# Mutating a minibinder against Nup116p

The target is the nuclear pore targeting domain of Nup116p from Ascoidea rubescens DSM 1968.

Target sequence: MKLLSVENFTVGRKGYGKIEFKVPVDLSVFSSYSEIAGNKIVFSKQACNVYPNEDEKPPVGEGFNVPARVTLENCFPVLSKEIITDPTHPIVKPHITKLHLMKNTKFESYDPVSGVWSFSIEHV

Starting binder sequence: GEGKALNKEELLEAIEKNASKYPAEVLEFLRKTVEEPQEKAEELVKEGKKEAEEEGWYFGPQADEALKRILLNKYLFKAIEEKGYSDALEIFN

Modelled complex:
Amino acid sequence: MKLLSVENFTVGRKGYGKIEFKVPVDLSVFSSYSEIAGNKIVFSKQACNVYPNEDEKPPVGEGFNVPARVTLENCFPVLSKEIITDPTHPIVKPHITKLHLMKNTKFESYDPVSGVWSFSIEHV
Amino acid sequence: GEGKALNKEELLEAIEKNASKYPAEVLEFLRKTVEEPQEKAEELVKEGKKEAEEEGWYFGPQADEALKRILLNKYLFKAIEEKGYSDALEIFN
Repeated sequence: MKLLSVENFTVGRKGYGKIEFKVPVDLSVFSSYSEIAGNKIVFSKQACNVYPNEDEKPPVGEGFNVPARVTLENCFPVLSKEIITDPTHPIVKPHITKLHLMKNTKFESYDPVSGVWSFSIEHV
Repeated sequence: GEGKALNKEELLEAIEKNASKYPAEVLEFLRKTVEEPQEKAEELVKEGKKEAEEEGWYFGPQADEALKRILLNKYLFKAIEEKGYSDALEIFN
């Protein structure tokens, strides 16, 4: 089987976010977008899940289990079951601290006006 | 080359570069078999992309080309093997 390494591969879902792989990824095992979108890569509210079925996750360094940048939309803080979109609200600073502390991630940015949160991962 | 999937033009170029190594019937088969799967691959990628976009998914600018190449090469190589011309697969290394 011939390999096809795709540089700067990006998968996104409008209203949710995107994932950008930092190294070339081999797409040769796939025959359609549907084998990736909503299957191996799933976006839900404030989350990106790569290989939701852990049995399908390859070793680190293979497939999509490689370094990536994740950007998620609408990652506003929640207080008492309410989404807080006011960027000047006192909860915003503790929220940013929480994002910095997310395990297995390297914080890159958070925009309190838009609620867009970007971070890097070394593997999934 | 490096085991990379090739587009239609690259497949045809590889065939012609190696034309002296194979009988005319093999070369004619290879040329014909590159053309037919290309149209099928383009249709499948277009349909799959449309379905994904209806649910809000999008991909980087090279994903369509990548999937087209993958499909084209899979169909071509399968056809070569089924015809009994597996020796000719070396053309596309």

Every structure and outcome here comes from computational prediction, with no binding measurements behind it.

## Step 1: Tyrosine 58 to asparagine

Binder Tyr58, on a strand, pairs its backbone with target Gly12 and lies against Gly12, Arg13 and Lys14. How does asparagine here compare with the starting design?

Result: It probably matches the start, which remains the running best. Asn58 loses the packing but keeps the backbone hydrogen bond, suggesting that strand pairing matters more here than the ring.

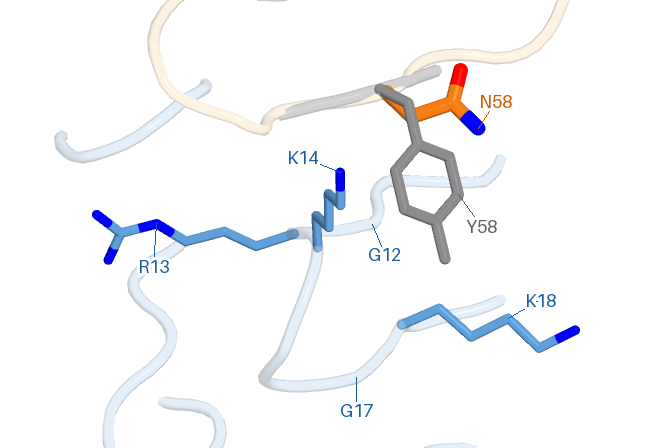
Tyrosine 58 to asparagine, with the old side chain gray, the new one orange and target residues, including Gly12, Arg13 and Lys14, blue. The close-ups each come from a single predicted structure, whose polar contacts are dashed; some don't hold up in repeat predictions, and the text doesn't count them.

## Step 2: Glutamate 2 to lysine, isoleucine 70 to valine

Binder Glu2, in a loop, has no lasting target contact, while Ile70, on helix 3, rests on target Leu4, Leu27 and Ser28. Does binding drop with both mutations?

Result: No, predicted binding climbs, and this becomes the running best. The smaller Val70 meets target Met1, Ser28 and Ser31, while binder Lys2 still has no regular partner. Either fit or charge could be responsible.

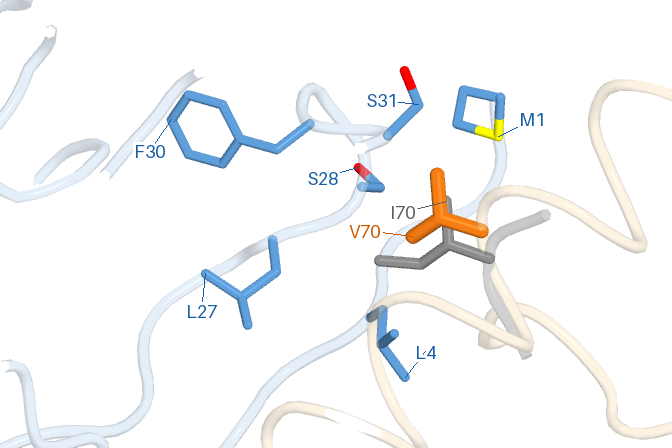
Isoleucine 70 to valine, with target Met1, Leu4, Leu27, Ser28 and Ser31.

## Step 3: Phenylalanine 59 to serine

Phe59, on the binder's strand, nestles against target Val11, Tyr33 and Ala37. Would serine be a setback?

Result: Yes, predicted binding worsens. Ser59 only grazes target Thr10 and Tyr33, and binder Gly60, Ala63 and Asp64 also lose contacts. The ring likely anchors its surroundings to this hydrophobic patch.

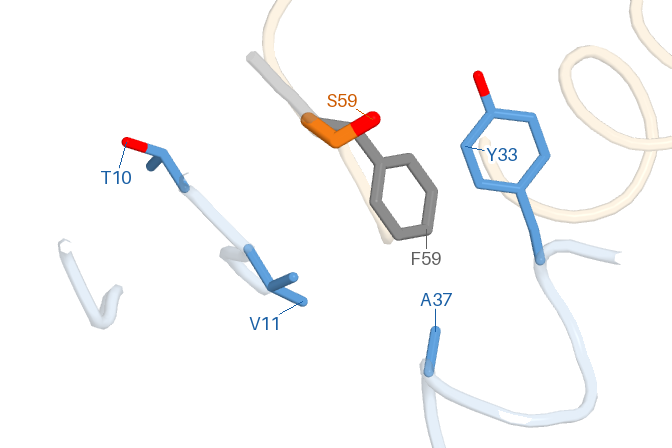
Phenylalanine 59 to serine, with target Thr10, Val11, Tyr33 and Ala37.

## Step 4: Lysine 49 to tryptophan

Binder Lys49, on helix 2, leans on target Tyr33. Does tryptophan improve complementarity?

Result: No, modelled binding worsens. Trp49 still meets Tyr33, but binder Phe59 loses target Ala37. Perhaps the rigid ring disturbs packing that a flexible lysine accommodates.

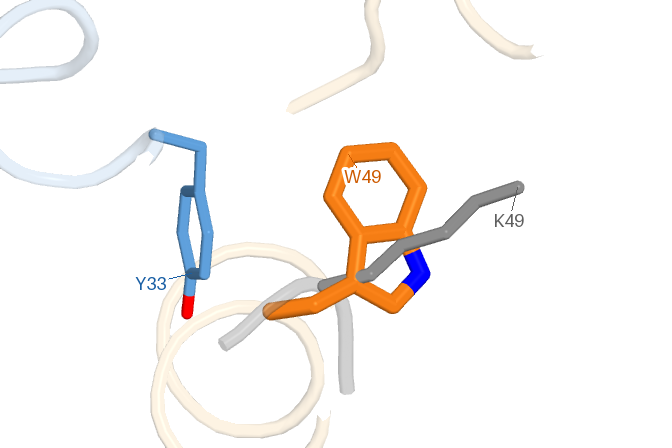
Lysine 49 to tryptophan, beside target Tyr33.

## Step 5: Aspartate 64 to glycine, leucine 67 to arginine

On binder helix 3, Asp64 hydrogen-bonds to target Tyr33, and Leu67 covers target Phe30, Ser32 and Tyr33. How does the double mutant compare with the running best?

Result: It probably underperforms. Gly64 loses the hydrogen bonding, and Arg67 instead contacts target Ser31, bonding to its backbone. A looser hold on Tyr33 or a helix destabilized by glycine could explain this, but neither mutation is isolated.

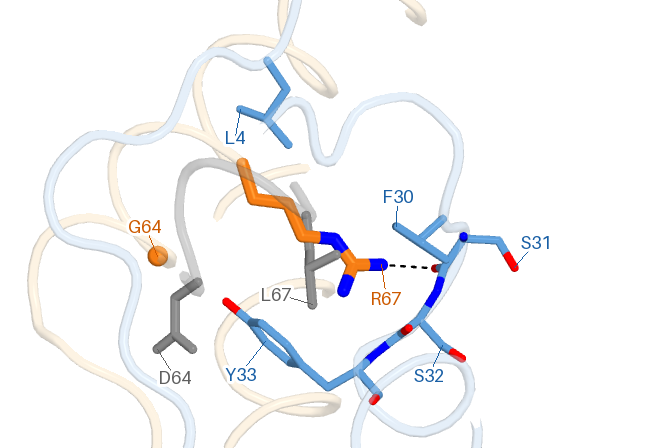
Aspartate 64 to glycine and leucine 67 to arginine, with target Phe30, Ser31, Ser32 and Tyr33.

## Step 6: Phenylalanine 92 to tyrosine

Binder Phe92, on helix 4, makes a backbone hydrogen bond to target Lys2. Does binding drop with tyrosine?

Result: No, it is predicted to hold steady, and the running best keeps Phe92. The bond persists, as expected for a contact made by the backbone.

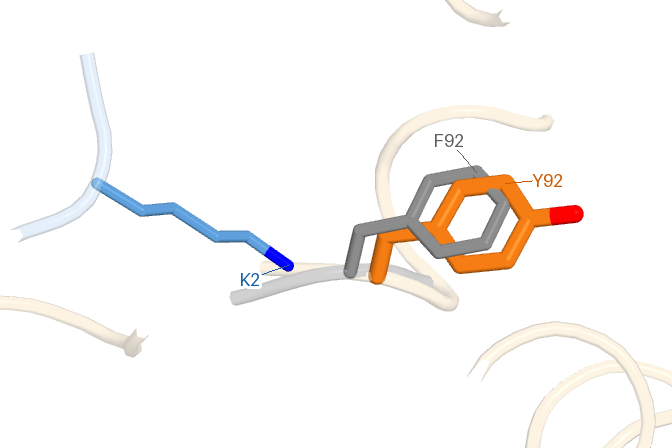
Phenylalanine 92 to tyrosine, beside target Lys2.

## Step 7: Glutamine 62 to isoleucine

Binder Gln62, on helix 3, brushes target Val6 and Glu7. Would isoleucine be a step backward?

Result: Yes, computed binding worsens. Ile62 only skims Glu7, nearby contacts rearrange, and binder Ala5 loses its backbone pairing with target Leu3. A branched, nonpolar side chain may suit this partly polar edge poorly.

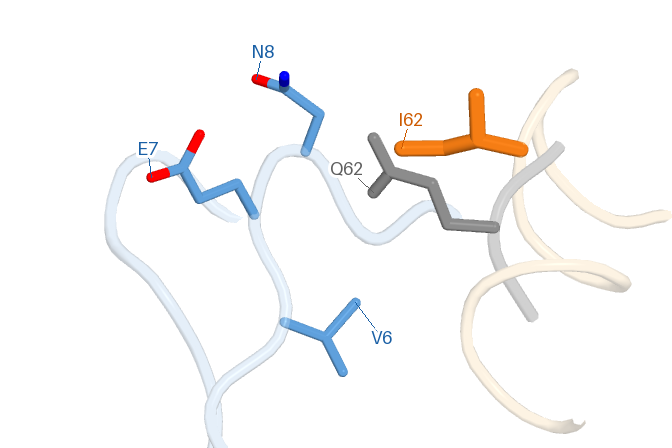
Glutamine 62 to isoleucine, with target Val6, Glu7 and Asn8.

## Step 8: Leucine 67 to alanine, phenylalanine 92 to isoleucine

Binder Leu67 sits against target Phe30, Ser32 and Tyr33, while Phe92 bonds through its backbone to target Lys2. Do these smaller residues improve the fit?

Result: No, predicted binding worsens. Ile92 keeps its bond, but Ala67 scarcely reaches Tyr33. Lost leucine packing is a plausible cause, though the mutation at 92 may contribute.

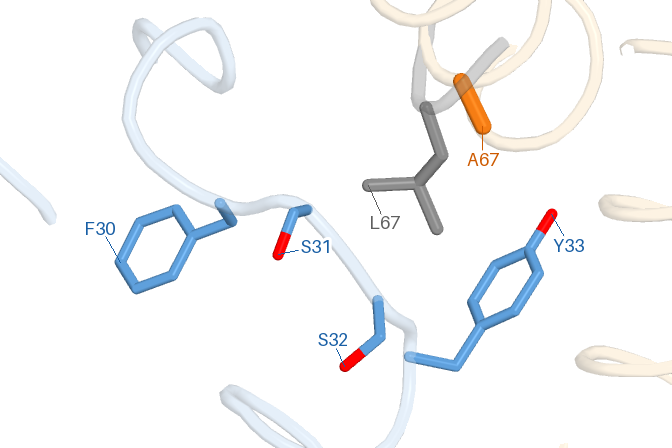
Leucine 67 to alanine, with target Phe30, Ser31, Ser32 and Tyr33.

## Step 9: Lysine 4 to glutamine, leucine 71 to glutamine

Binder Lys4, in a loop, lightly contacts target Lys2 and Leu3, and Leu71, on helix 3, rests on target Ser31. How do two glutamines fare against the running best?

Result: They probably fall short. Gln4 settles against target Leu3, and Gln71 adds a hydrogen bond to the Ser31 backbone, while binder Val70 loses target Met1. These contacts do not clearly explain the decline.

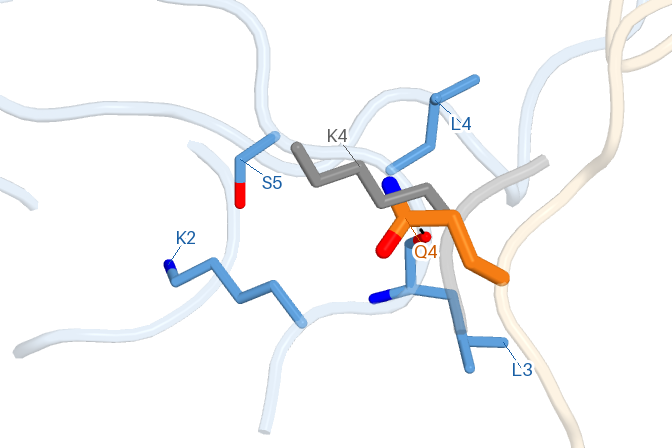
Lysine 4 to glutamine, with target Lys2, Leu3, Leu4 and Ser5.

## Step 10: Aspartate 64 to glutamate

Binder Asp64 hydrogen-bonds to target Tyr33 through both backbone and side chain. Does binding drop with the longer acid?

Result: No, modelled binding stays about level, and Asp64 is retained. Glu64 keeps only the backbone bond, so the side-chain bond appears dispensable.

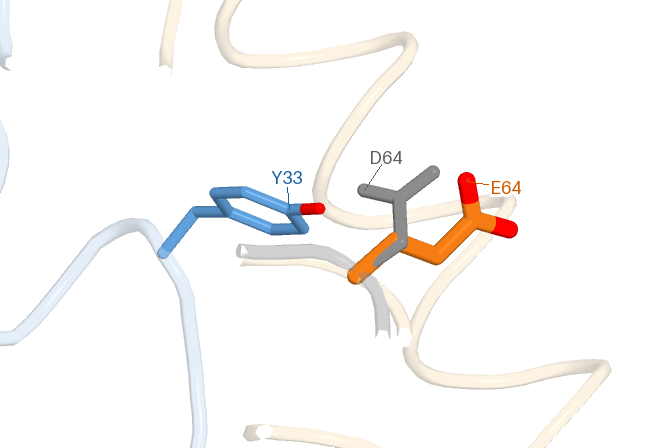
Aspartate 64 to glutamate, beside target Tyr33.

## Step 11: Valine 45 to alanine

Binder Val45, on helix 2, makes only glancing contact with target Tyr33. Would alanine set the binder back?

Result: Yes, binding is expected to worsen. Ala45 still grazes Tyr33, but binder Ala63 and the Asp64 backbone lose their contacts with it. Valine may brace the helices around that ring.

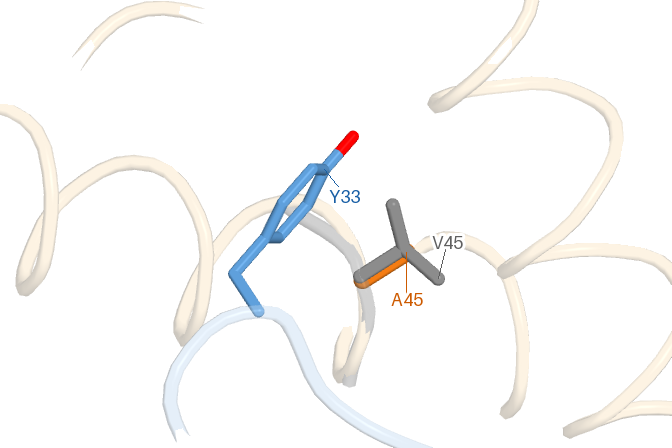
Valine 45 to alanine, beside target Tyr33.

## Step 12: Phenylalanine 59 to glutamate

Binder Phe59 occupies the patch formed by target Val11, Tyr33 and Ala37. Does glutamate improve complementarity there?

Result: No, predicted binding worsens sharply. Glu59 touches target Phe9, Val11 and Tyr33, while binder Ala63 and Asp64 lose contacts with Tyr33. As with serine, the ring is gone, and burying a charge likely adds a further cost.

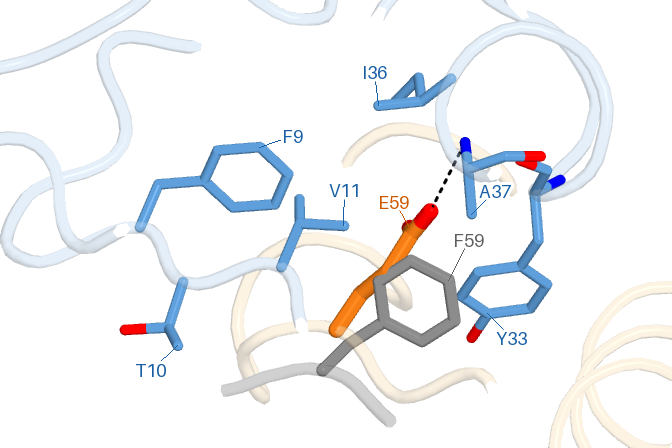
Phenylalanine 59 to glutamate, with target Phe9, Val11, Tyr33 and Ala37.

## Step 13: Alanine 63 to leucine

Binder Ala63, on helix 3, touches target Tyr33. How does leucine compare with the running best?

Result: It probably outperforms it by a wide margin, and becomes the new running best. Leu63 reaches target Phe9, Leu27, Tyr33 and Ile36, apparently filling a hydrophobic pocket. That seems to outweigh backbone hydrogen bonds lost at binder Ala5 and Asp64.

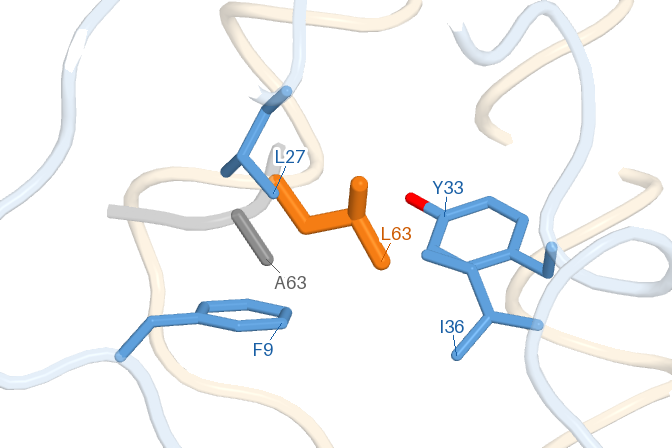
Alanine 63 to leucine, with target Phe9, Leu27, Tyr33 and Ile36.

## Step 14: Tryptophan 57 to isoleucine, alanine 66 to tyrosine

Trp57, on the binder's strand, spans target Val11, Arg13, Ala37, Gly38 and Phe43. Binder Ala66, on helix 3, meets target Leu4 and Leu27. Does binding drop when both change?

Result: Yes, predicted binding drops steeply, and the binder shifts on the target. Ile57 keeps only Arg13 and Ala37, while Tyr66 meets target Val6 instead of alanine's partners. Lost coverage at 57, crowding at 66, or both may be responsible.

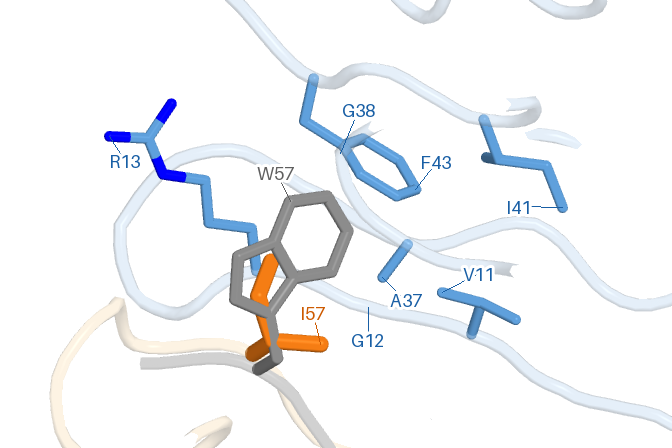
Tryptophan 57 to isoleucine, with target Val11, Arg13, Ala37, Gly38 and Phe43.

## Step 15: Glycine 48 to glutamate

Binder Gly48, on helix 2, is just within reach of target Tyr33. Would glutamate be a step backward?

Result: Yes, computed binding worsens, although Glu48 now lies against target Ser32 and Tyr33. Confining a charge without a partner may cost more than the added contact returns.

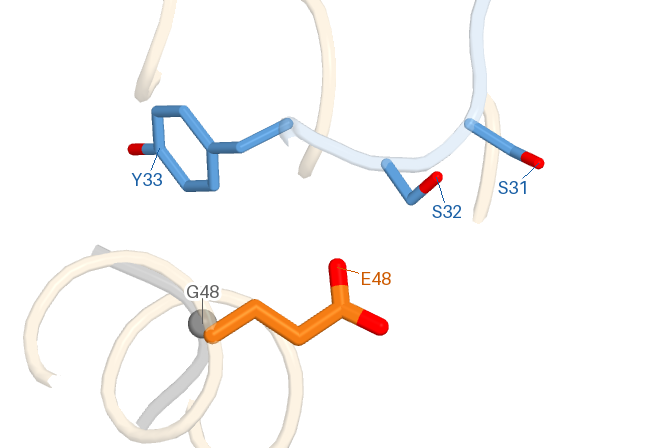
Glycine 48 to glutamate, with target Ser31, Ser32 and Tyr33.

## Step 16: Glycine 60 to serine

Binder Gly60, in the loop after the strand, pairs its backbone with target Thr10. Does serine improve complementarity?

Result: Yes, predicted binding improves, and the mutation is kept. Ser60 preserves the pairing, adds a side-chain hydrogen bond to the Thr10 backbone and touches target Phe9. Its hydroxyl likely secures the end of the strand.

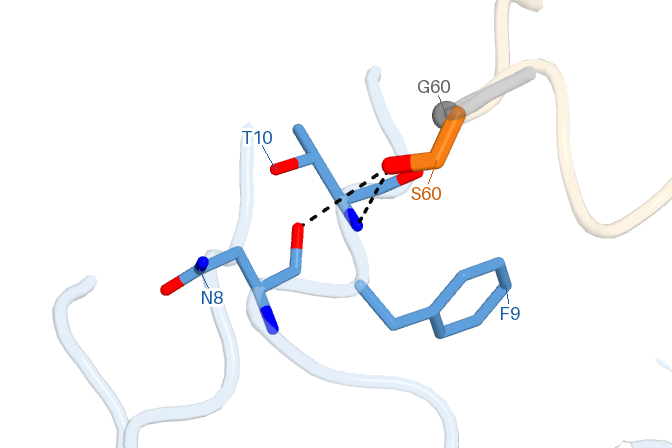
Glycine 60 to serine, with target Asn8, Phe9 and Thr10.

## The overall best design

The best design carries glutamate 2 to lysine, glycine 60 to serine, alanine 63 to leucine and isoleucine 70 to valine. It is predicted to be far better than the start, with a confidently modelled interface.

Final sequence: GKGKALNKEELLEAIEKNASKYPAEVLEFLRKTVEEPQEKAEELVKEGKKEAEEEGWYFSPQLDEALKRVLLNKYLFKAIEEKGYSDALEIFN

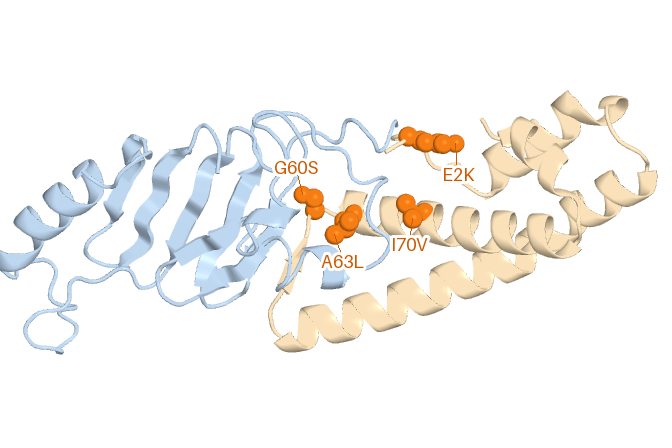
The final complex, with the target pale blue, the binder pale orange and side chains that differ from the start as orange spheres.

## What this target wants

The predictions favor hydrophobic side chains around target Tyr33 and the neighboring Phe9, Val11, Leu27 and Ile36. The clearest cases are an aromatic ring at binder position 59 and leucine at 63. Binder Trp57, Leu67 and Val70 also look worth keeping, though their evidence comes from paired mutations.

They also favor backbone pairing along target Thr10, Gly12 and Lys14, reinforced by a small hydrogen-bonding serine at binder position 60. Binder positions 58, 64 and 92 tolerate the replacements that preserve their backbone bonds.

The predictions disfavor small polar or acidic residues at binder position 59, isoleucine at 62, and disturbing helix 2 beside target Tyr33 by trimming Val45, adding an acid at 48 or placing a bulky ring at 49. Extra contacts seem to help only when their chemistry suits the surface they meet.